# Building a Nanobody Interface on a Guanylate Cyclase Domain

The target is a guanylate cyclase domain-containing protein from the Terrabacteria group, and the binder is a nanobody.

Target sequence: MQTELPTGTVTFLFTDVEESTRLLAELGTAEYAEALQGHRVVIRAALATHGGSEVDTQGDAFFCAFASARAAVACAETVQSSLAAGPIRVRIGIHTGEALVVDHHYVGID

Starting nanobody sequence: QVQLQESGGGLVQPGGSLRLSCAASGTDIGVLALGWYRQAPGKERELVASIYTEEEINYAESVEGRFTISRDNVKNTLYLQMNSLKPEDTAMYYCRDFVHGSWGQGTQVTVSS

The structures and the effects described here are computed, not measured: each effect rests on how a structure prediction model scores the interface. Residues are numbered sequentially along each chain.

## V31M in CDR1

The first step replaces Val31, in the nanobody's first binding loop, with methionine. In the starting design, Val31 rests against Ala45 of the target, a small nonpolar helix residue.

The replacement is predicted to be beneficial. Met31 still touches Ala45 and now reaches target Val42 as well. A likely reason is size: the longer nonpolar side chain can cover more of a nonpolar patch. V31M is carried forward into the parent sequence.

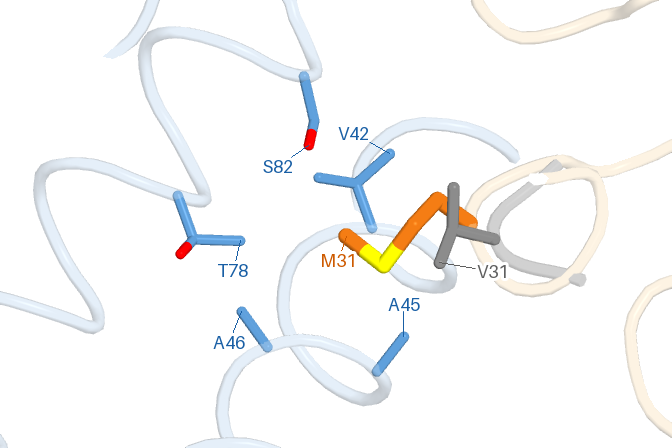
Close-up of V31M, with the old side chain in gray, the new one in orange and target residues Val42, Ala45, Ala46, Thr78 and Ser82 in blue. Throughout, dashed lines are the polar contacts of just the one model drawn; some don't hold up in repeat predictions, and the text doesn't count them.

## Y52F in CDR2

Tyr52 sits in the second binding loop, where it lies against Gln37 and Val41 on a target helix. This step changes it to phenylalanine, which keeps the aromatic ring and removes the hydroxyl group.

With this replacement, the nanobody is predicted to bind more weakly than the parent sequence, so Tyr52 stays. Phe52 touches the same two target residues, Gln37 and Val41, so the contacts do not explain the loss. The missing hydroxyl is the only chemical difference, but the model shows no specific bond that it made to the target.

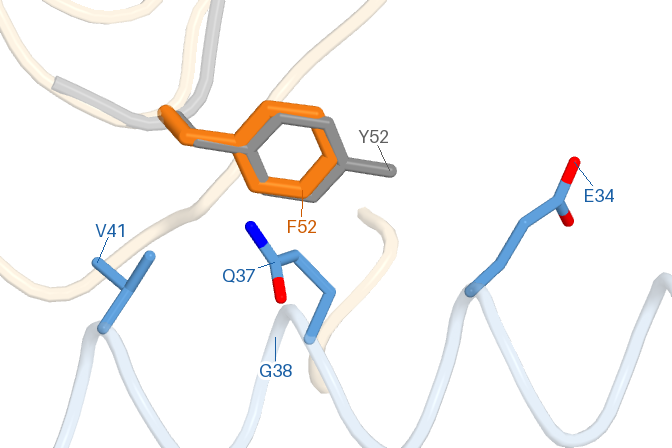
Close-up of Y52F, with target residues Glu34, Gln37, Gly38 and Val41.

## V99H in CDR3

Val99 belongs to the third binding loop and nestles against target residues Gly38 and Val42. Here it becomes histidine, which is larger and more polar.

Predicted affinity decreases sharply, and the model no longer places the nanobody on the target with confidence. No new contacts can therefore be read for His99. Perhaps a bulkier, polar ring is a poor match for a spot lined by a glycine and a valine. The parent sequence keeps Val99.

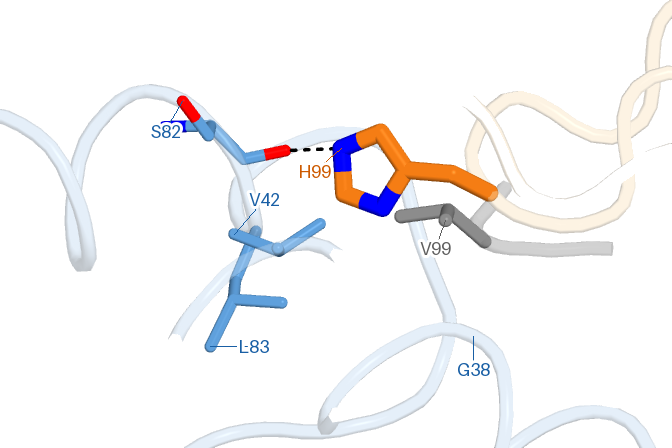
Close-up of V99H, with target residues Gly38, Val42, Ser82 and Leu83.

## Y52W in CDR2

Position 52 is tested again, this time with tryptophan, a larger aromatic residue. Tyr52 in the parent sequence still lies against target residues Gln37 and Val41.

The modelled interaction gets stronger, and Y52W joins V31M in the parent sequence. The contacts are mixed, however. Trp52 rests on Gln37 but no longer registers against Val41. Elsewhere, Met31 gains Ala46 and Thr78, while Tyr37 loses a hydrogen bond to Glu34 and Arg96 loses its salt bridge with Glu31. The broader aromatic surface may help, though the contact list does not settle the matter. Tryptophan also lacks tyrosine's hydroxyl, so that group cannot be indispensable here.

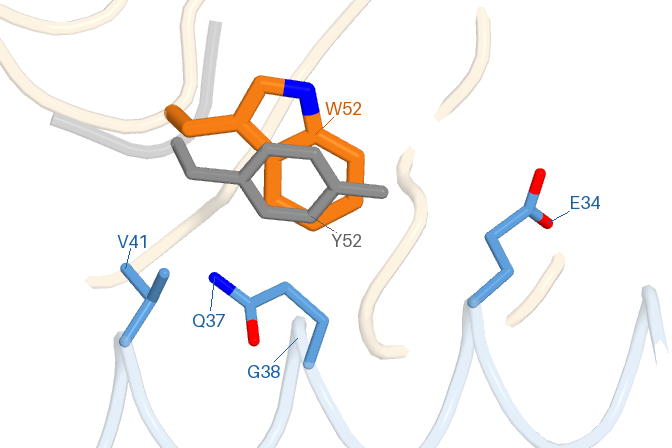
Close-up of Y52W, with target residues Glu34, Gln37, Gly38 and Val41.

## L32S with H100Y

Two replacements arrive together. Leu32, in CDR1, becomes serine; it makes only marginal contact with target Val41. His100, in CDR3, becomes tyrosine. The histidine side chain hydrogen-bonds to the target backbone at Ser82 and Ala84, and it also rests against Ala85 and Gly86.

The pair is predicted to be strongly deleterious, with no reliable placement of the complex. Neither edit can be blamed separately. Given how much His100 contributes to the modelled interface, losing it is a plausible cause, but this step alone cannot show that. The parent sequence is unchanged.

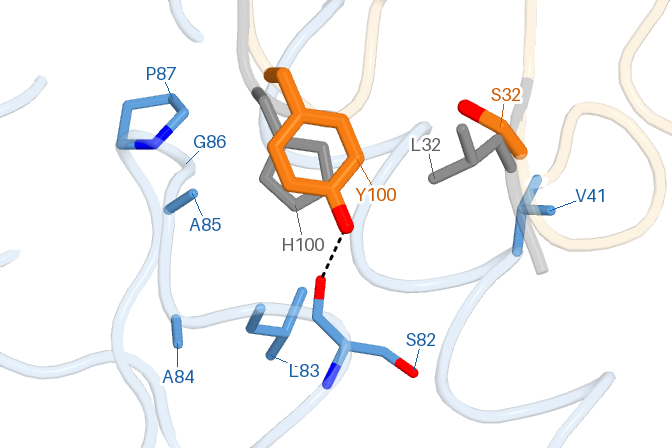
Close-up of H100Y and L32S, with target residues Val41, Ser82, Leu83, Ala84, Ala85, Gly86 and Pro87.

## L32F in CDR1

Leu32 is now changed alone, to phenylalanine. It begins with the same faint contact to target Val41.

This version is predicted to bind worse than the parent sequence, and Leu32 is retained. Phe32 has no more than the same slight contact with Val41. The changes appear at its neighbors: Met31 loses Ala46 and Thr78, and His100 loses its hydrogen bond to the backbone of Ala84, while Tyr37 regains one to Glu34. The larger ring may disturb the surrounding loops more than it helps at the target.

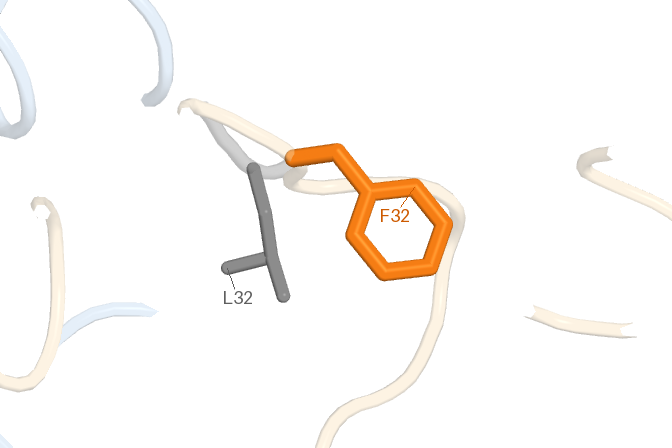
Close-up of L32F, where no target residue is close enough to be drawn.

## M31E in CDR1

Met31, introduced in the first step, now covers target residues Val42, Ala45, Ala46, Thr78 and Ser82. The replacement is glutamate, which is charged.

Predicted affinity drops severely, and the model loses confidence in how the two proteins fit together. A negative charge is probably costly to bury against a surface made largely of valine and alanine. Met31 remains in the parent sequence.

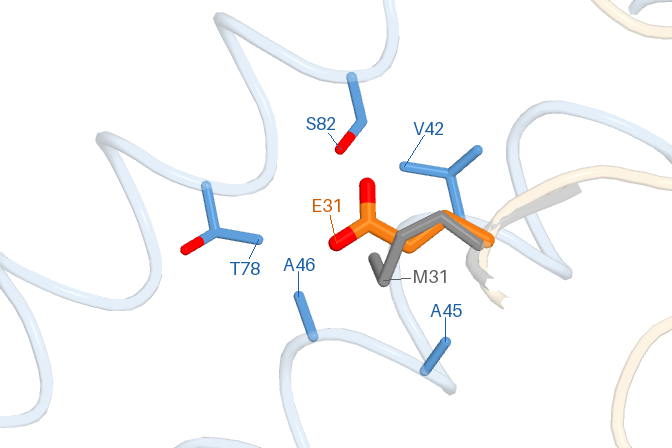
Close-up of M31E, with the variant laid onto the earlier design's pose and target residues Val42, Ala45, Ala46, Thr78 and Ser82.

## G101L in CDR3

Gly101 lies near the end of CDR3 and has no side chain beyond a hydrogen. It makes no steady contact with the target. This step puts leucine there.

The nanobody is now predicted to bind more tightly, and G101L is added to the parent sequence. Leu101 settles against target residues Leu27, Ala35 and Pro87. In the same model, the Tyr37 hydrogen bond to Glu34 and the Arg96 salt bridge with Glu31 return. The simplest reading is that a nonpolar side chain fills space beside nonpolar target residues that glycine left uncovered.

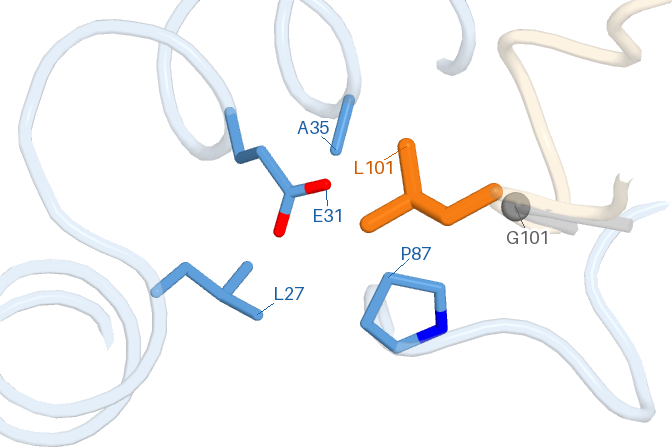
Close-up of G101L, with target residues Leu27, Glu31, Ala35 and Pro87.

## H100F in CDR3

This step changes His100 alone, to phenylalanine. In the parent sequence, the histidine side chain hydrogen-bonds to the target backbone at Ser82 and Ala84 and touches Ala85 and Gly86.

The modelled interaction becomes much weaker. Phe100 keeps its contacts with Ala85 and Gly86, but both hydrogen bonds disappear; Met31 also loses Ala46. Because the packing survives and the polar contacts do not, the hydrogen bonds are the likely source of histidine's value. His100 stays.

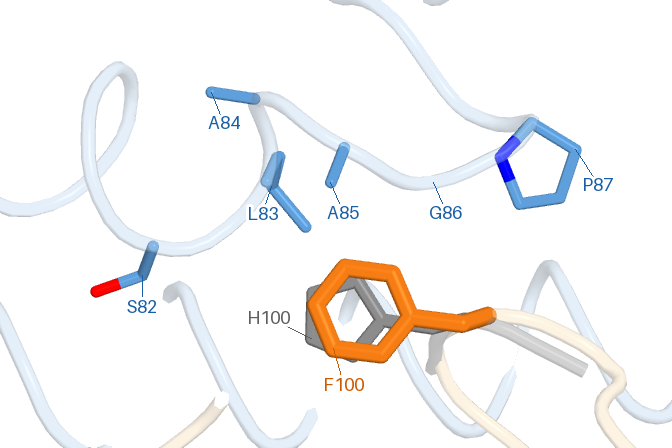
Close-up of H100F, with target residues Ser82, Leu83, Ala84, Ala85, Gly86 and Pro87.

## F98L with V99R

Two neighbors in CDR3 change at once: Phe98, which lies against target Glu34, becomes leucine, and Val99, which sits against Gly38 and Val42, becomes arginine.

The combination is predicted to be far worse than the parent sequence, and the complex is not confidently modelled. The step cannot divide the blame between the two. Arginine is long and charged, so it seems an unlikely fit where valine meets Gly38 and Val42; the effect of F98L remains unknown. Both original residues are kept.

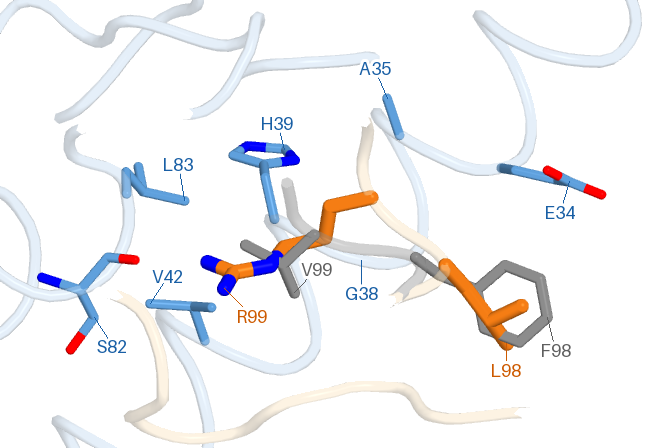
Close-up of V99R and F98L, with the variant laid onto the earlier design's pose and target residues Glu34, Ala35, Gly38, His39, Val42, Ser82 and Leu83.

## R96Q in CDR3

Arg96 forms salt bridges with two acidic target residues, Glu31 and Glu34. Glutamine, the replacement, is polar but uncharged.

A large loss of predicted affinity follows, again without a dependable placement. Glutamine can form hydrogen bonds, but it cannot supply the positive charge that pairs with two glutamates, which is probably why it falls short. Arg96 is retained.

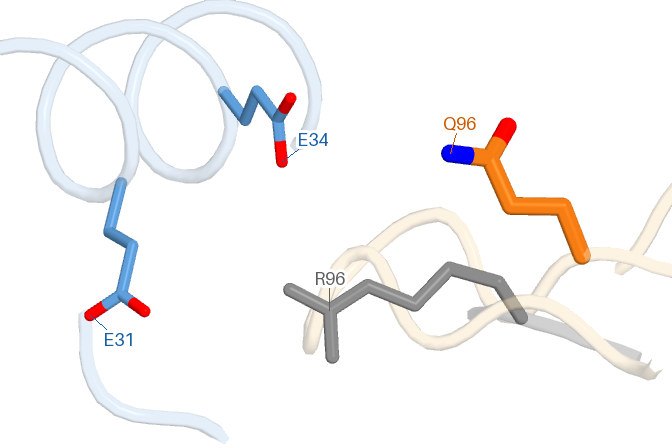
Close-up of R96Q, with target residues Glu31 and Glu34.

## G30R with F98S

Gly30, in CDR1, becomes arginine, and Phe98, in CDR3, becomes serine. Gly30 only grazes target Ala45, while Phe98 rests against Glu34.

Together, the replacements are predicted to be beneficial, and both enter the parent sequence. Ser98 still touches Glu34 and now hydrogen-bonds to it. Arg30 makes only glancing contact with Val41 and Ala45. Leu101 gains contact with Glu34, whereas Tyr37 loses its hydrogen bond there. A small polar residue beside a glutamate is a sensible match, but the two edits were not separated, so neither can claim the gain.

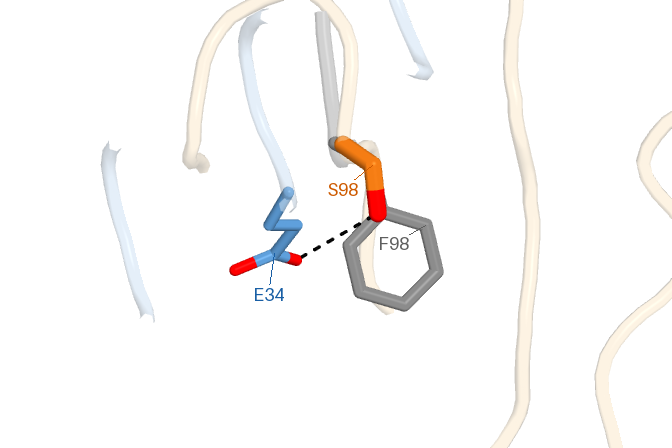
Close-up of F98S, with target residue Glu34.

## L101I in CDR3

Leu101 now touches target residues Leu27, Glu31, Glu34, Ala35 and Pro87. Isoleucine has the same number of atoms but branches closer to the backbone.

The change is predicted to be deleterious, so leucine stays. Ile101 keeps Glu31, Ala35 and Pro87 but misses Leu27 and Glu34. Arg96 packs against Glu34 yet loses its salt bridge with Glu31, and Met31 loses Val42. Shape, rather than nonpolar character, seems to make the difference.

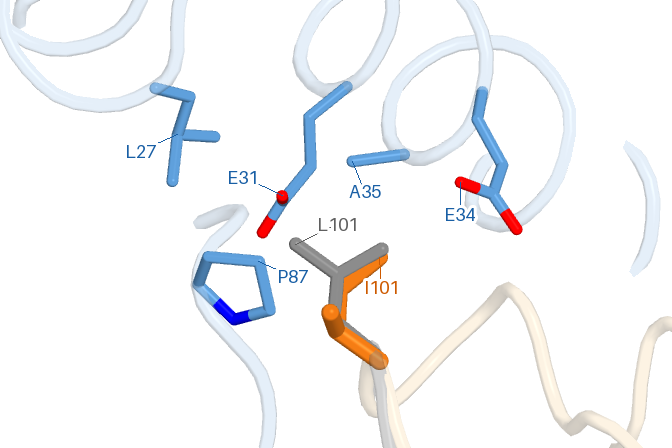
Close-up of L101I, with target residues Leu27, Glu31, Glu34, Ala35 and Pro87.

## S98D in CDR3

Ser98 both touches and hydrogen-bonds to target Glu34. Aspartate is also small and polar, but it carries a negative charge.

Predicted affinity decreases relative to the parent sequence. Asp98 remains against Glu34, now with two like charges close together and no hydrogen bond, and Leu101 loses Glu31 and Glu34. Repulsion between the acidic groups is the likely problem. Ser98 is kept.

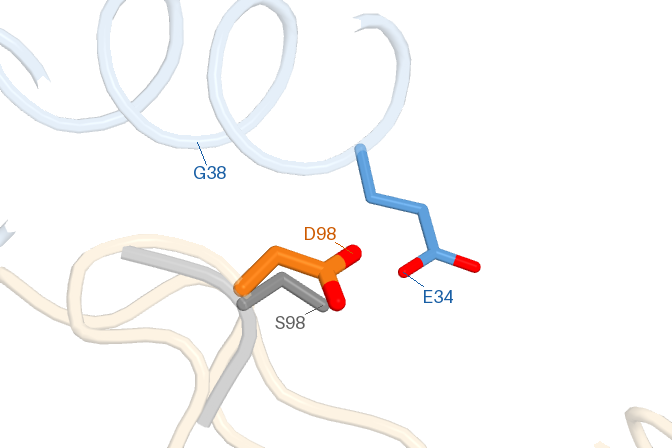
Close-up of S98D, with target residues Glu34 and Gly38.

## A33N in CDR1

Ala33 is a small residue resting on target Val41. Asparagine is larger and polar.

The modelled interaction gets weaker, and the parent sequence retains Ala33. Asn33 actually adds Gly38 to its contact with Val41, but its neighbors give ground: Met31 loses Val42 and Ala46, and Trp52 loses Val41. The added bulk may crowd this part of the interface.

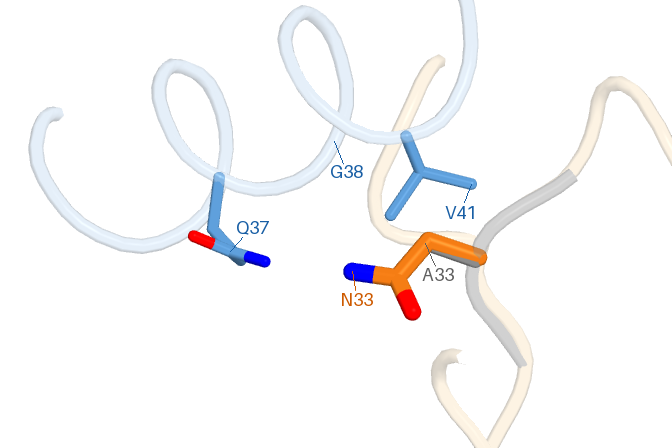
Close-up of A33N, with target residues Gln37, Gly38 and Val41.

## L32E in CDR1

Leu32 is replaced once more, now with glutamate. As before, leucine has only a weak contact with target Val41.

This replacement, too, is predicted to bind worse, and it is not carried forward. Glu32 makes the same weak contact, and no other listed contact changes, so the interface offers no explanation.

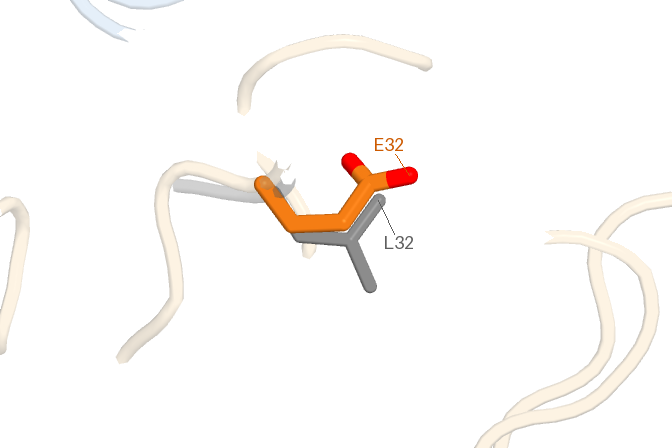
Close-up of L32E, where no target residue is close enough to be drawn.

## The final design

The best design is the parent sequence left after the last step. It carries G30R, V31M, Y52W, F98S and G101L, and it is predicted to bind far better than the starting nanobody.

Final nanobody sequence: QVQLQESGGGLVQPGGSLRLSCAASGTDIRMLALGWYRQAPGKERELVASIWTEEEINYAESVEGRFTISRDNVKNTLYLQMNSLKPEDTAMYYCRDSVHLSWGQGTQVTVSS

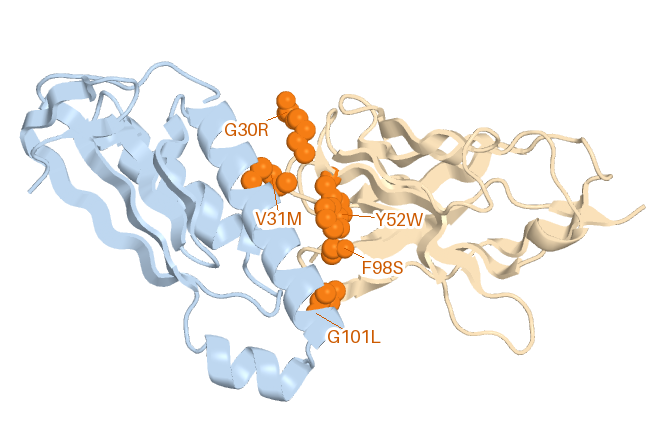
The whole final complex, with the target in pale blue, the nanobody in pale orange and the side chains that differ from the start shown as orange spheres.

## What this target wants from a binder

The predictions favor a binder that matches two kinds of surface. Around target residues Val42, Ala45 and Ala46, they favor a long nonpolar side chain: at position 31, methionine outperforms valine, and glutamate fares very badly. Nearby, position 33 favors small alanine over asparagine, and position 99 favors compact valine. Histidine fails there, as does arginine, though the latter was tested alongside another change.

At the acidic patch formed by Glu31 and Glu34, the predictions favor a positive charge at position 96. Serine at position 98 suits Glu34 better than aspartate does, although its advantage over phenylalanine was seen only together with G30R. Negative charge facing these glutamates is best avoided.

Position 100 favors histidine, whose side chain can bond to the target backbone around Ser82; a ring that only packs is not enough. Position 101 favors leucine, which reaches Leu27, Ala35 and Pro87 better than isoleucine or glycine. Position 52 favors tryptophan over tyrosine, and tyrosine over phenylalanine, for reasons the contacts leave open. Finally, Leu32 is best left alone: although it hardly meets the target, no replacement tried there, alone or in combination, is predicted to help.